Engineer: What is the target, and where does the binder sit on it?

Analyst: It is an Lrp/AsnC family transcriptional regulator, possibly just one domain. The site spans a helix, the loop after it and a strand, with neighboring residues at the rim. All structures and outcomes here come from computation, and none has been checked by experiment.

Engineer: The target sequence is: MYCLIYIIEMNSSLDAIDIRILDIFQREGRISSQALAERVGLSTSPCWRRVRKLEKAGVLGRDVTLLNAAALGLDVIAIANVSLEDHHPDSVADFDRMVKARDEIQECFATSGEYDYMLKVICADIAAYDRLLSGHIMRCKAVHQVNTSFVLRSTKQTTALPLPG

The starting binder is a nanobody: QVQLQESGGGLVQSGGSLRLSCAASRNISSFYYMGWYRQAPGNQRELVASILSDGSTYYVDSVKGRFTISRDIAENTVYLQMNSLNPEDTAVYYCKGSIREGGRYDIYWGKGTQVTVSS

A model of the two together, with the target as the first chain:
């Protein structure tokens, strides 16, 4: 979520060609400078200047390769909704420390509503999830309730952000 | 309503033994997780030992080899056998249980039992 001032400042400095460059980058991580320039209708020098501008503005993030989890035997995705019995800073820190220590926990969001946190967990099988739950999540003293849903199939999964304009 | 009640606490000399009991108002075979926690004066409650529905156990390092968690389904009770006690084991000991209903796990606590180890 962007603050209004940041969004307005960013949008006033981005044009349609900048947006096309960003959209290409978020979908094609290994595109060459020459191919990018051709796709946006520029020669290499002005295209490179735009990329440098976007980098200096902090719009371009880390460049990483996405892996195929199923090919690695990571066959289970679970969504765990967690409520805490108390919100004392020490109890929250204990839960946060547990979350940060477990690579199986891919995402953790503090949420509004019925639950305090939502975890996205990836692991090899249901037994592995069960050991994470019983061995780590349930052992946190502040955990009051956990509600687990297993993902049956992913119907949409994307890293592409909705771009302005 | 699930209720857990601890008993078996008391005063014991250093090097001694105690066995804590946690009686459940619901069949303990229905609990996914049961555990013992302790709280010394001025400290936060900390895990001591746990037992899962499949019988597997876990112990924190400070009690490994000295404490044993077990259960008796017929008596509907979870136990903590505490051997080689030292003054640092002095605390109120609490029983915790978790019941799974579908994908939801609800947590229940007992009221605690005092253990005091004198030198």
């Amino acid at each position: 979520m962007y603050c209004l001032i940041y969004i307005i400042e960013m949008n006033s400095s981005l044009d349609a060609i900048d947006i096309r460059i960003l959209d290409i980058f978020q979908r094609e991580g290994r595109i060459s400078s020459q191919a990018l320039a051709e796709r946006v209708g520029l020669s290499t020098s002005p295209c490179w200047r735009r990329v440098r501008k976007l980098e200096k503005a902090g719009v371009l993030g880390r460049d990483v390769t996405l892996l195929n989890a199923a090919a690695l035997g990571l066959d289970v995705i679970a969504i765990a909704n967690v409520s805490l019995e108390d919100h004392h800073p020490d109890s929250v820190a204990d839960f946060d420390r547990m979350v940060k220590a477990r690579d199986e926990i891919q995402e953790c969001f503090a949420t509004s509503g019925e639950y305090d946190y939502m975890l996205k967990v990836i692991c090899a099988d249901i037994a592995a999830y069960d050991r994470l739950l019983s061995g780590h999540i349930m052992r946190c003293k502040a955990v009051h309730q956990v509600n687990t849903s297993f993902v049956l199939r992913s119907t949409k999964q994307t890293t592409a952000l909705p771009l302005p304009g | 309503q699930v209720q857990l009640q601890e008993s078996g606490g008391g005063l014991v000399q250093s090097g001694g033994s105690l066995r804590l009991s946690c009686a459940a108002s619901r069949n303990i075979s229905s609990f996914y997780y049961m555990g013992w926690y302790r709280q010394a004066p001025g400290n936060q409650r900390e895990l001591v030992a746990s037992i899962l529905s499949d019988g597997s156990t876990y112990y924190v390092d400070s009690v490994k080899g000295r404490f044993t968690i077990s259960r008796d389904i017929a008596e509907n009770t979870v136990y903590l056998q505490m051997n080689s006690l030292n003054p640092e084991d002095t605390a109120v000991y609490y029983c915790k249980g978790s019941i799974r209903e579908g994908g939801r796990y609800d947590i229940y606590w007992g009221k605690g039992t005092q253990v005091t180890v004198s030198s």

Numbering is sequential along each chain, with no antibody scheme. How do the two meet?

Analyst: The binder's CDR3 pairs backbone to backbone with the target strand from His144 to Thr148. Several binder side chains gather around target Met138 and Arg139 in the loop, while CDR1 and CDR2 reach the helix near target Asp130 and Ser134. Each mutant is compared with the parent sequence, meaning the best design so far.

Engineer: What does the CDR3 substitution I107L do?

Analyst: Predicted affinity rises sharply, and this mutant becomes the parent sequence. Ile107 lies against target Met138 and His144, pairing with the latter's backbone. Leucine keeps those contacts, reaches target Val143 and adds a hydrogen bond to His144. Branching one carbon farther from the backbone probably suits this hydrophobic spot. Nearby, binder Tyr37, Arg45 and Lys96 gain contacts with target Lys141, although a few others, including a backbone bond to target Thr148, disappear.

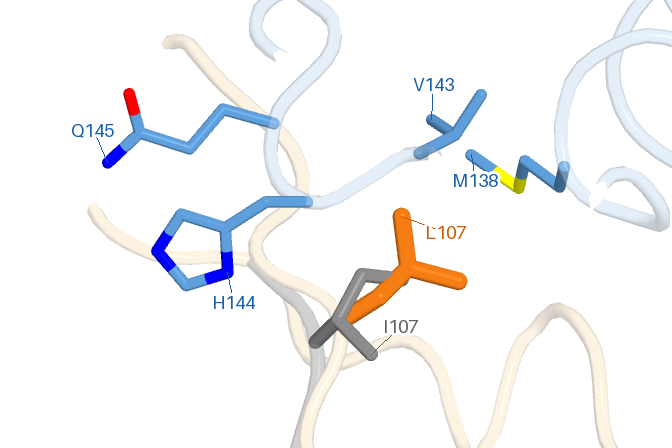
I107L beside target Met138, Val143, His144 and Gln145, with the old side chain gray, the new one orange and target residues blue. The close-ups each come from a single predicted structure, whose polar contacts are dashed; some don't hold up in repeat predictions, and the text doesn't count them.

Engineer: And Y33F, in CDR1?

Analyst: It ranks worse. Either ring rests on target Met138 and Arg139, so the local contacts don't explain the cost of removing the hydroxyl. Elsewhere, the bond to target Thr148 returns, but hydrogen bonds to target Lys141 and His144 are lost. Tyr33 stays.

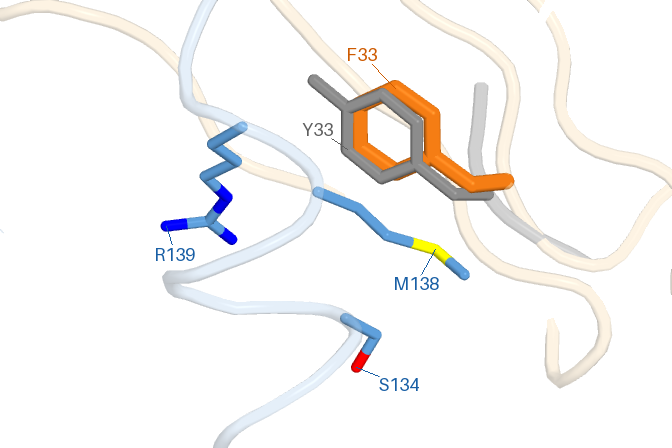
Y33F with target Ser134, Met138 and Arg139.

Engineer: What about Y105K, in CDR3?

Analyst: Predicted affinity falls steeply. Tyr105 covers target Met138 and pairs with the backbone of target Val146, whereas the lysine mutant has no reliable docking arrangement. A charge may be hard to accommodate on this largely nonpolar surface.

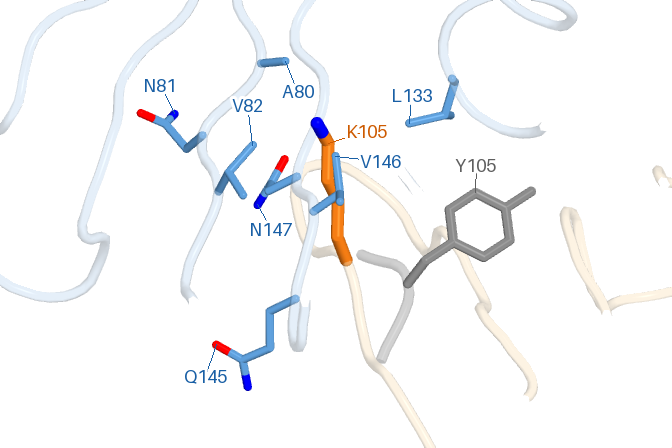
Y105K overlaid on the parent pose, near target Leu133, Gln145, Val146 and Asn147.

Engineer: How does K96I fare, at the base of CDR3?

Analyst: It underperforms badly in silico. Lys96 forms a salt bridge with target Glu85 and hydrogen bonds to the backbone of target Cys140, Lys141 and Val143. Isoleucine can do neither, and the binder docks differently, with Ile96 just grazing target Glu38. The lysine's amino group appears to anchor the binder to the loop.

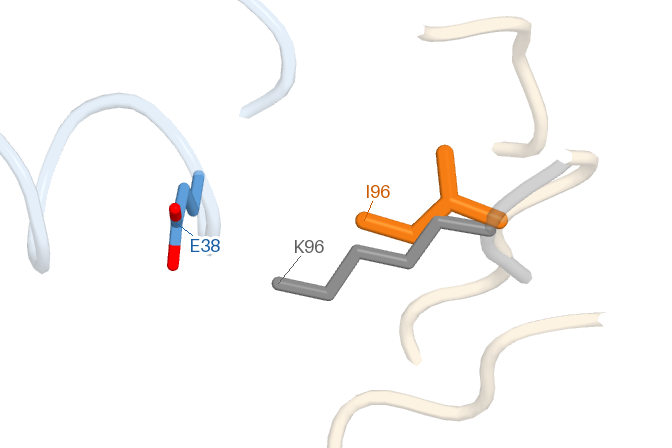
K96I near target Glu38, with the parent binder overlaid on the mutant's pose.

Engineer: Suppose we combine Y32E, L52V, Y58L and S98K.

Analyst: The set is computed to be strongly unfavorable, and no dependable complex emerges. In the parent sequence, Tyr32 hydrogen-bonds to target Asp130, Leu52 lies on the target helix, Tyr58 meets target Arg139 and Ser98 touches target Met138. Glutamate near Asp130 or lysine near Met138 could be at fault, but the four substitutions cannot be separated.

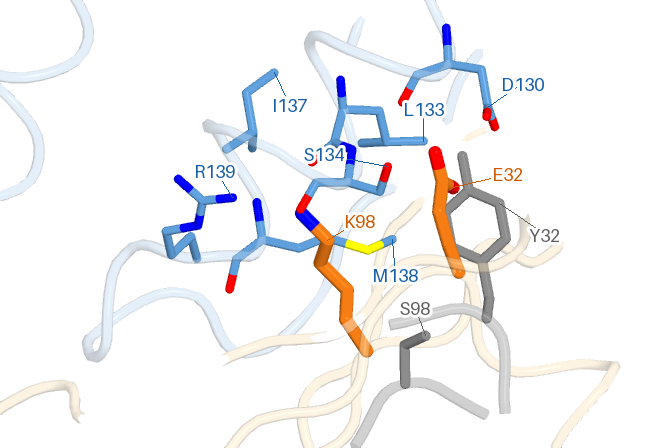
Y32E and S98K overlaid on the parent pose, near target Asp130, Leu133, Ser134 and Met138.

Engineer: What happens with L52F, K96L, Y105M and L107I?

Analyst: Predicted affinity decreases greatly. The binder leaves the helix, loop and strand for another surface, where Phe52 meets target Ile17 and Gly41, and Met105 and Ile107 meet target Arg39. Losing Lys96 is a plausible cause, since K96I alone also displaces the binder, though the other substitutions may contribute.

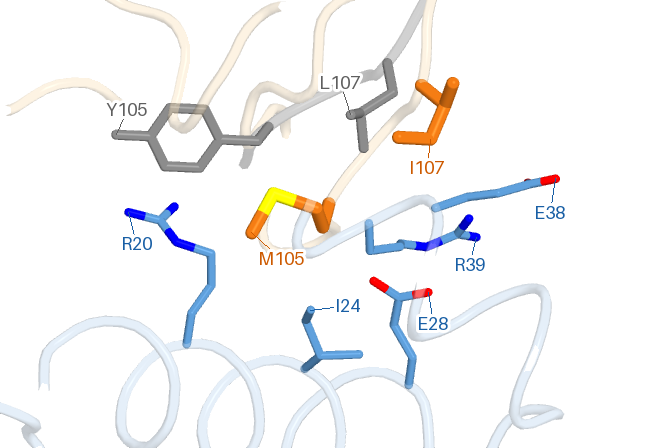
Y105M and L107I near target Arg20, Ile24, Glu28 and Arg39, with the parent binder overlaid on the mutant's pose.

Engineer: And Y32G, Y33A, Y105W and L107F together?

Analyst: That mutant ranks far worse, with no trustworthy placement on the target. All four original binder residues contact target Met138. Stripping two rings from CDR1 while enlarging two CDR3 side chains may leave gaps on one side of it and crowding on the other.

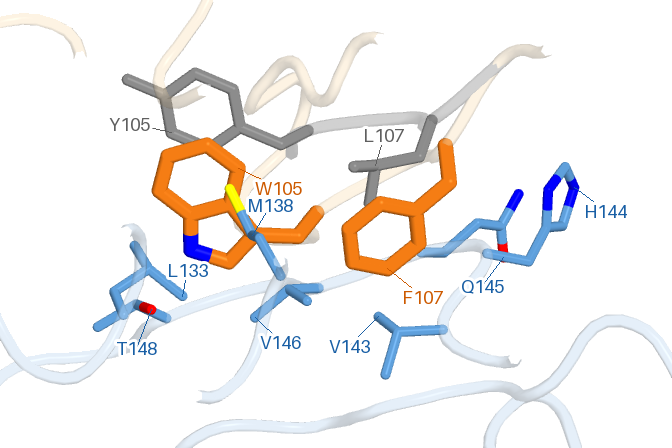
Y105W and L107F overlaid on the parent pose, near target Leu133, Met138, Val143 and Val146.

Engineer: What does G103H do by itself, in CDR3?

Analyst: Predicted affinity is essentially unchanged. Gly103 only brushes target Asn147, and histidine skims target Val146, Asn147 and Thr148 without a firm contact. There seems to be room for the ring, but the parent sequence keeps glycine.

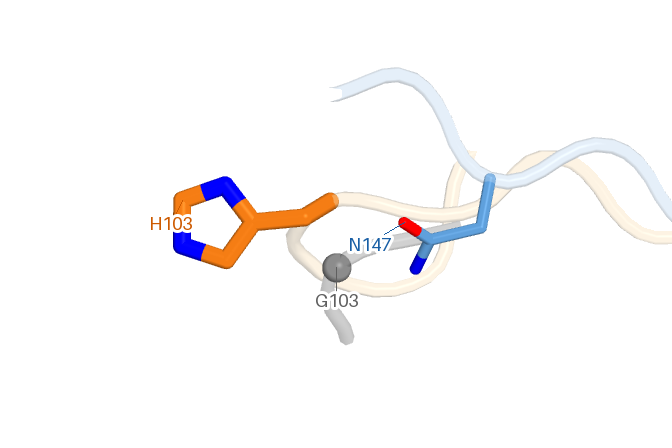
G103H beside target Asn147.

Engineer: How about L52Q, S53H, G103N and L107Y?

Analyst: Predicted affinity falls a long way, and the binder's position becomes uncertain. Binder Ser53 and Gly103 have little contact to lose, but Leu52 sits on target Ser134 and Gly135, and Leu107 on target Met138 and Val143. Replacing both leucines with more polar residues is the likelier problem, though neither change is isolated.

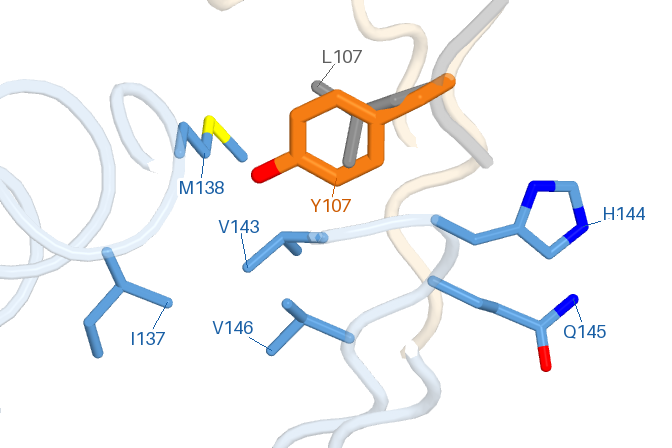
L107Y near target Met138, Val143, His144 and Val146.

Engineer: And S53N, in CDR2?

Analyst: It ranks about level with the parent sequence and is not kept. Ser53 hardly reaches target Asp130, and asparagine has no persistent contact, which suggests a peripheral position. Binder Gly103 regains its backbone bond to target Thr148 without a clear benefit.

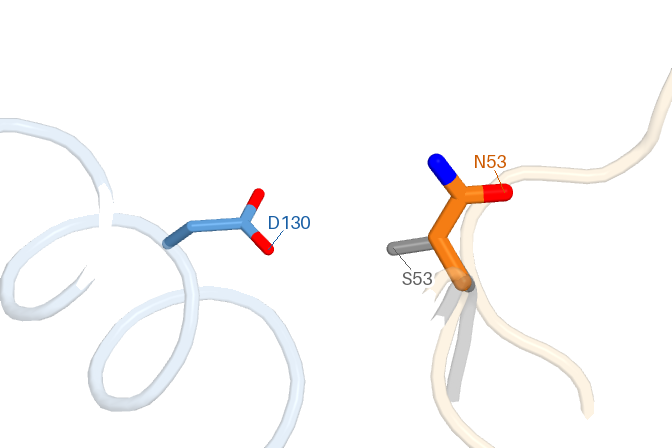
S53N beside target Asp130.

Engineer: What about S50D, also in CDR2?

Analyst: The computed effect is roughly neutral, so Ser50 stays. Its hydrogen bond to target Arg139 becomes a salt bridge with aspartate. Elsewhere the changes are mixed: binder Lys96 gains one bond to the target backbone and loses two. That rearrangement, or the cost of removing water from a charge, may offset the salt bridge.

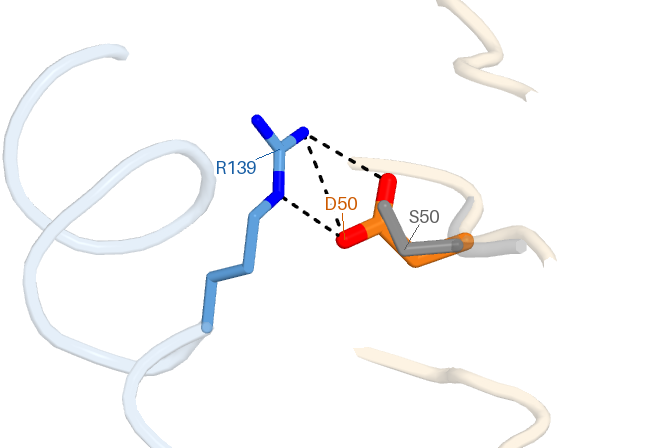
S50D beside target Arg139.

Engineer: Take S50T, K96R, Y105L and D106G as a group.

Analyst: The group underperforms heavily in silico and gives no credible pose. It alters the binder's partners for target Arg139, Glu85, Met138 and Gln145 at once. Arginine keeps the charge of Lys96, but its broad tip may not fit the same backbone oxygens, and glycine at 106 could loosen the CDR3 strand. Individual blame is unclear.

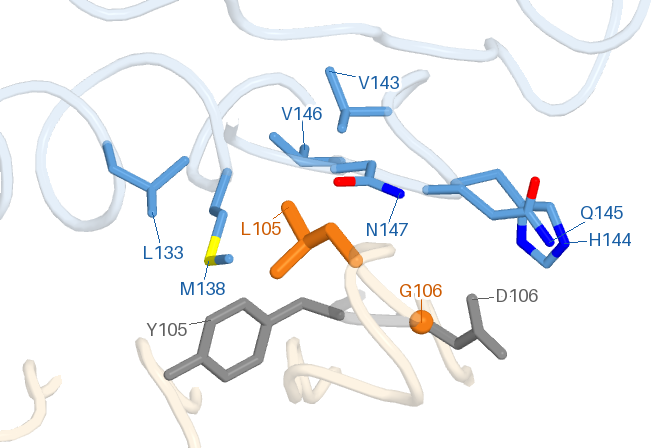
Y105L and D106G overlaid on the parent pose, near target Met138, Gln145, Val146 and Asn147.

Engineer: What of Y32N, Y33F, S98D and L107Y?

Analyst: Predicted affinity decreases sharply, and the binding mode is unresolved. All four original side chains touch target Met138, so three more polar replacements may spoil its nonpolar surroundings. Y33F is also computed to be unfavorable alone.

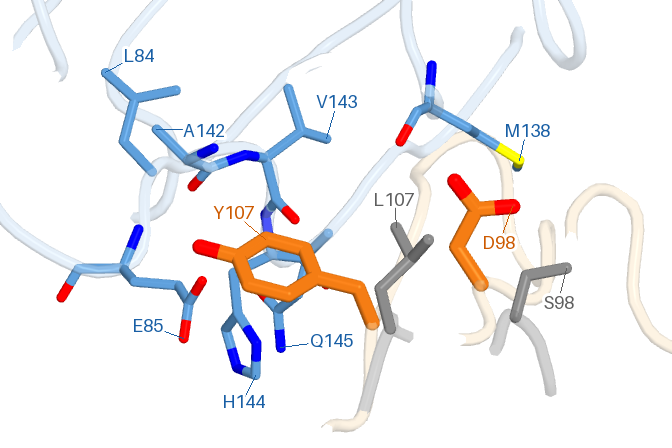
L107Y and S98D overlaid on the parent pose, near target Glu85, Met138, Val143 and His144.

Engineer: And Y33D by itself?

Analyst: It ranks much worse. The tyrosine's packing against target Met138 and Arg139 vanishes, and aspartate finds no lasting partner, despite the arginine's opposite charge. The binder shifts, and its Tyr37 lets go of target Arg139 and Lys141. Alongside Y33F, this suggests that the ring matters and the complete tyrosine serves best.

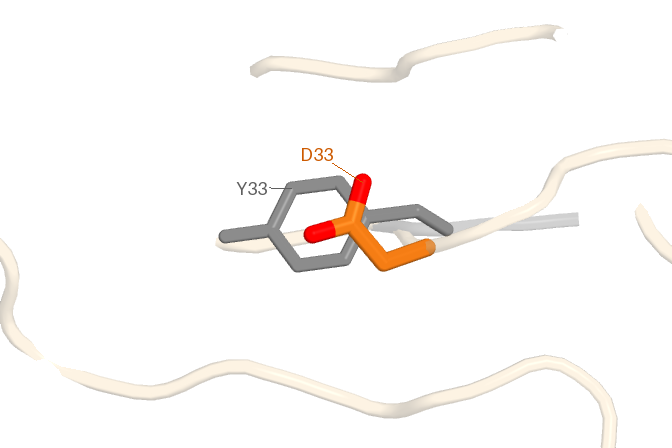
Y33D, with the parent binder overlaid on the mutant's pose.

Engineer: What do Y58F, S98G, G103H and Y105A do together?

Analyst: This mutant outperforms the parent sequence in silico and replaces it. Phe58 still rests on target Arg139. Gly98 and Ala105 give up packing on target Met138, but Ala105 retains the backbone pairing with target Val146, so a ring there is dispensable in this setting. His103 makes two hydrogen bonds to the backbone of target Thr148. Binder Arg100 gains a salt bridge with target Asp130 and packs against target Leu133, while binder Gln44 loses two hydrogen bonds.

The smaller side chains may let CDR3 settle differently. No single substitution earns the credit, and G103H alone is computed to be neutral.

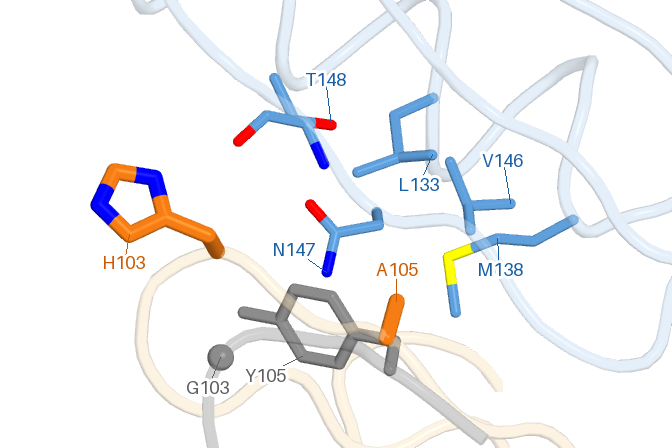
Y105A and G103H with target Leu133, Met138, Val146, Asn147 and Thr148.

Engineer: From there, what about Y32R, Y33R, L52Y and A105E?

Analyst: The combination is computed to be highly unfavorable, with no convincing complex. Both original tyrosines lie on target Met138, Leu52 touches the target helix and Ala105 pairs with the target strand. Three new charges around a nonpolar patch, two of them positive and near target Arg139, could explain it, as could extra bulk at 52.

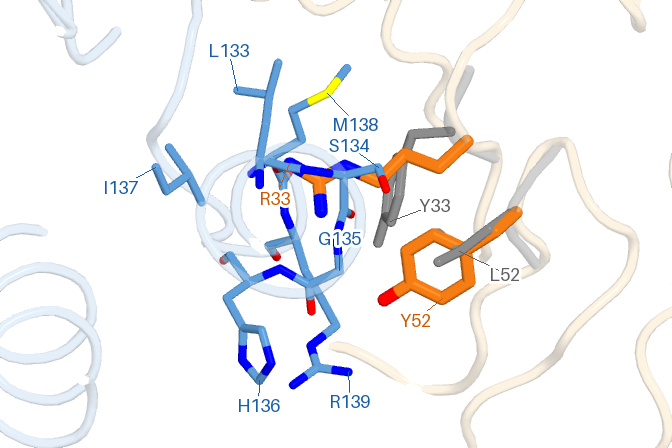
Y33R and L52Y overlaid on the parent pose, near target Ser134, Gly135, Met138 and Arg139.

Engineer: And L107I alone?

Analyst: Predicted affinity falls, so leucine stays. Isoleucine retains its contacts with target Met138 and His144 but loses target Val143, and binder Lys96 loses its bond to that valine's backbone. This mirrors I107L and supports the inference that side-chain shape matters here.

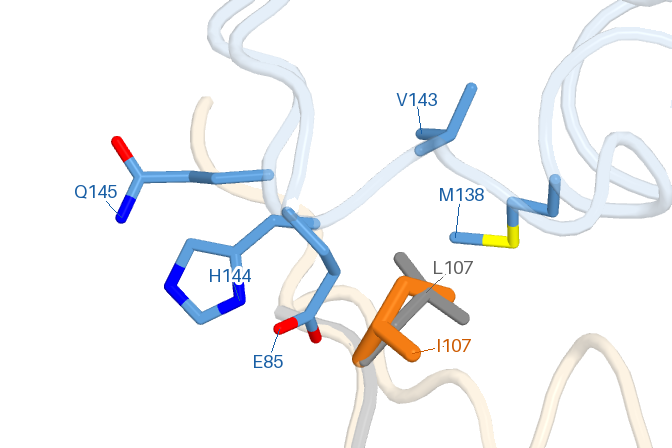
L107I with target Glu85, Met138, Val143, His144 and Gln145.

Engineer: Which design comes out best overall?

Analyst: The one carrying Y58F, S98G, G103H, Y105A and I107L ranks far better than the start, with a confidently predicted interface. Its sequence is: QVQLQESGGGLVQSGGSLRLSCAASRNISSFYYMGWYRQAPGNQRELVASILSDGSTFYVDSVKGRFTISRDIAENTVYLQMNSLNPEDTAVYYCKGGIREGHRADLYWGKGTQVTVSS

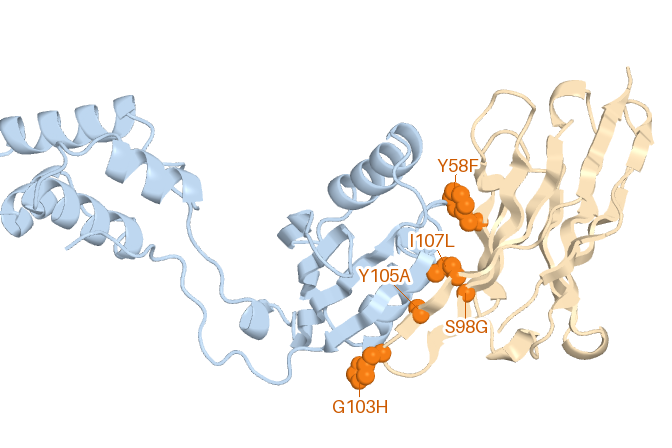
The whole final complex, with the target pale blue, the binder pale orange and side chains that differ from the start as orange spheres.

Engineer: So what does this target want from a binder?

Analyst: The predictions favor a CDR3 that pairs with the target backbone at His144, Val146 and Thr148. On the binder, they favor leucine at 107 to reach target Met138 and Val143, lysine at 96 to bond with the target loop's backbone, and tyrosine at 33 against target Met138 and Arg139. Binder Tyr32, Leu52 and Phe58 add packing, and Arg100 pairs with target Asp130, though their separate contributions are unknown. Small residues at 98 and 105 are favored as part of a combination, while binder positions 50, 53 and 103 tolerate some change.

The predictions argue against hydrophobic replacements for Lys96, isoleucine at 107, removing the ring or hydroxyl at 33, and placing charged side chains against the nonpolar surface around target Met138.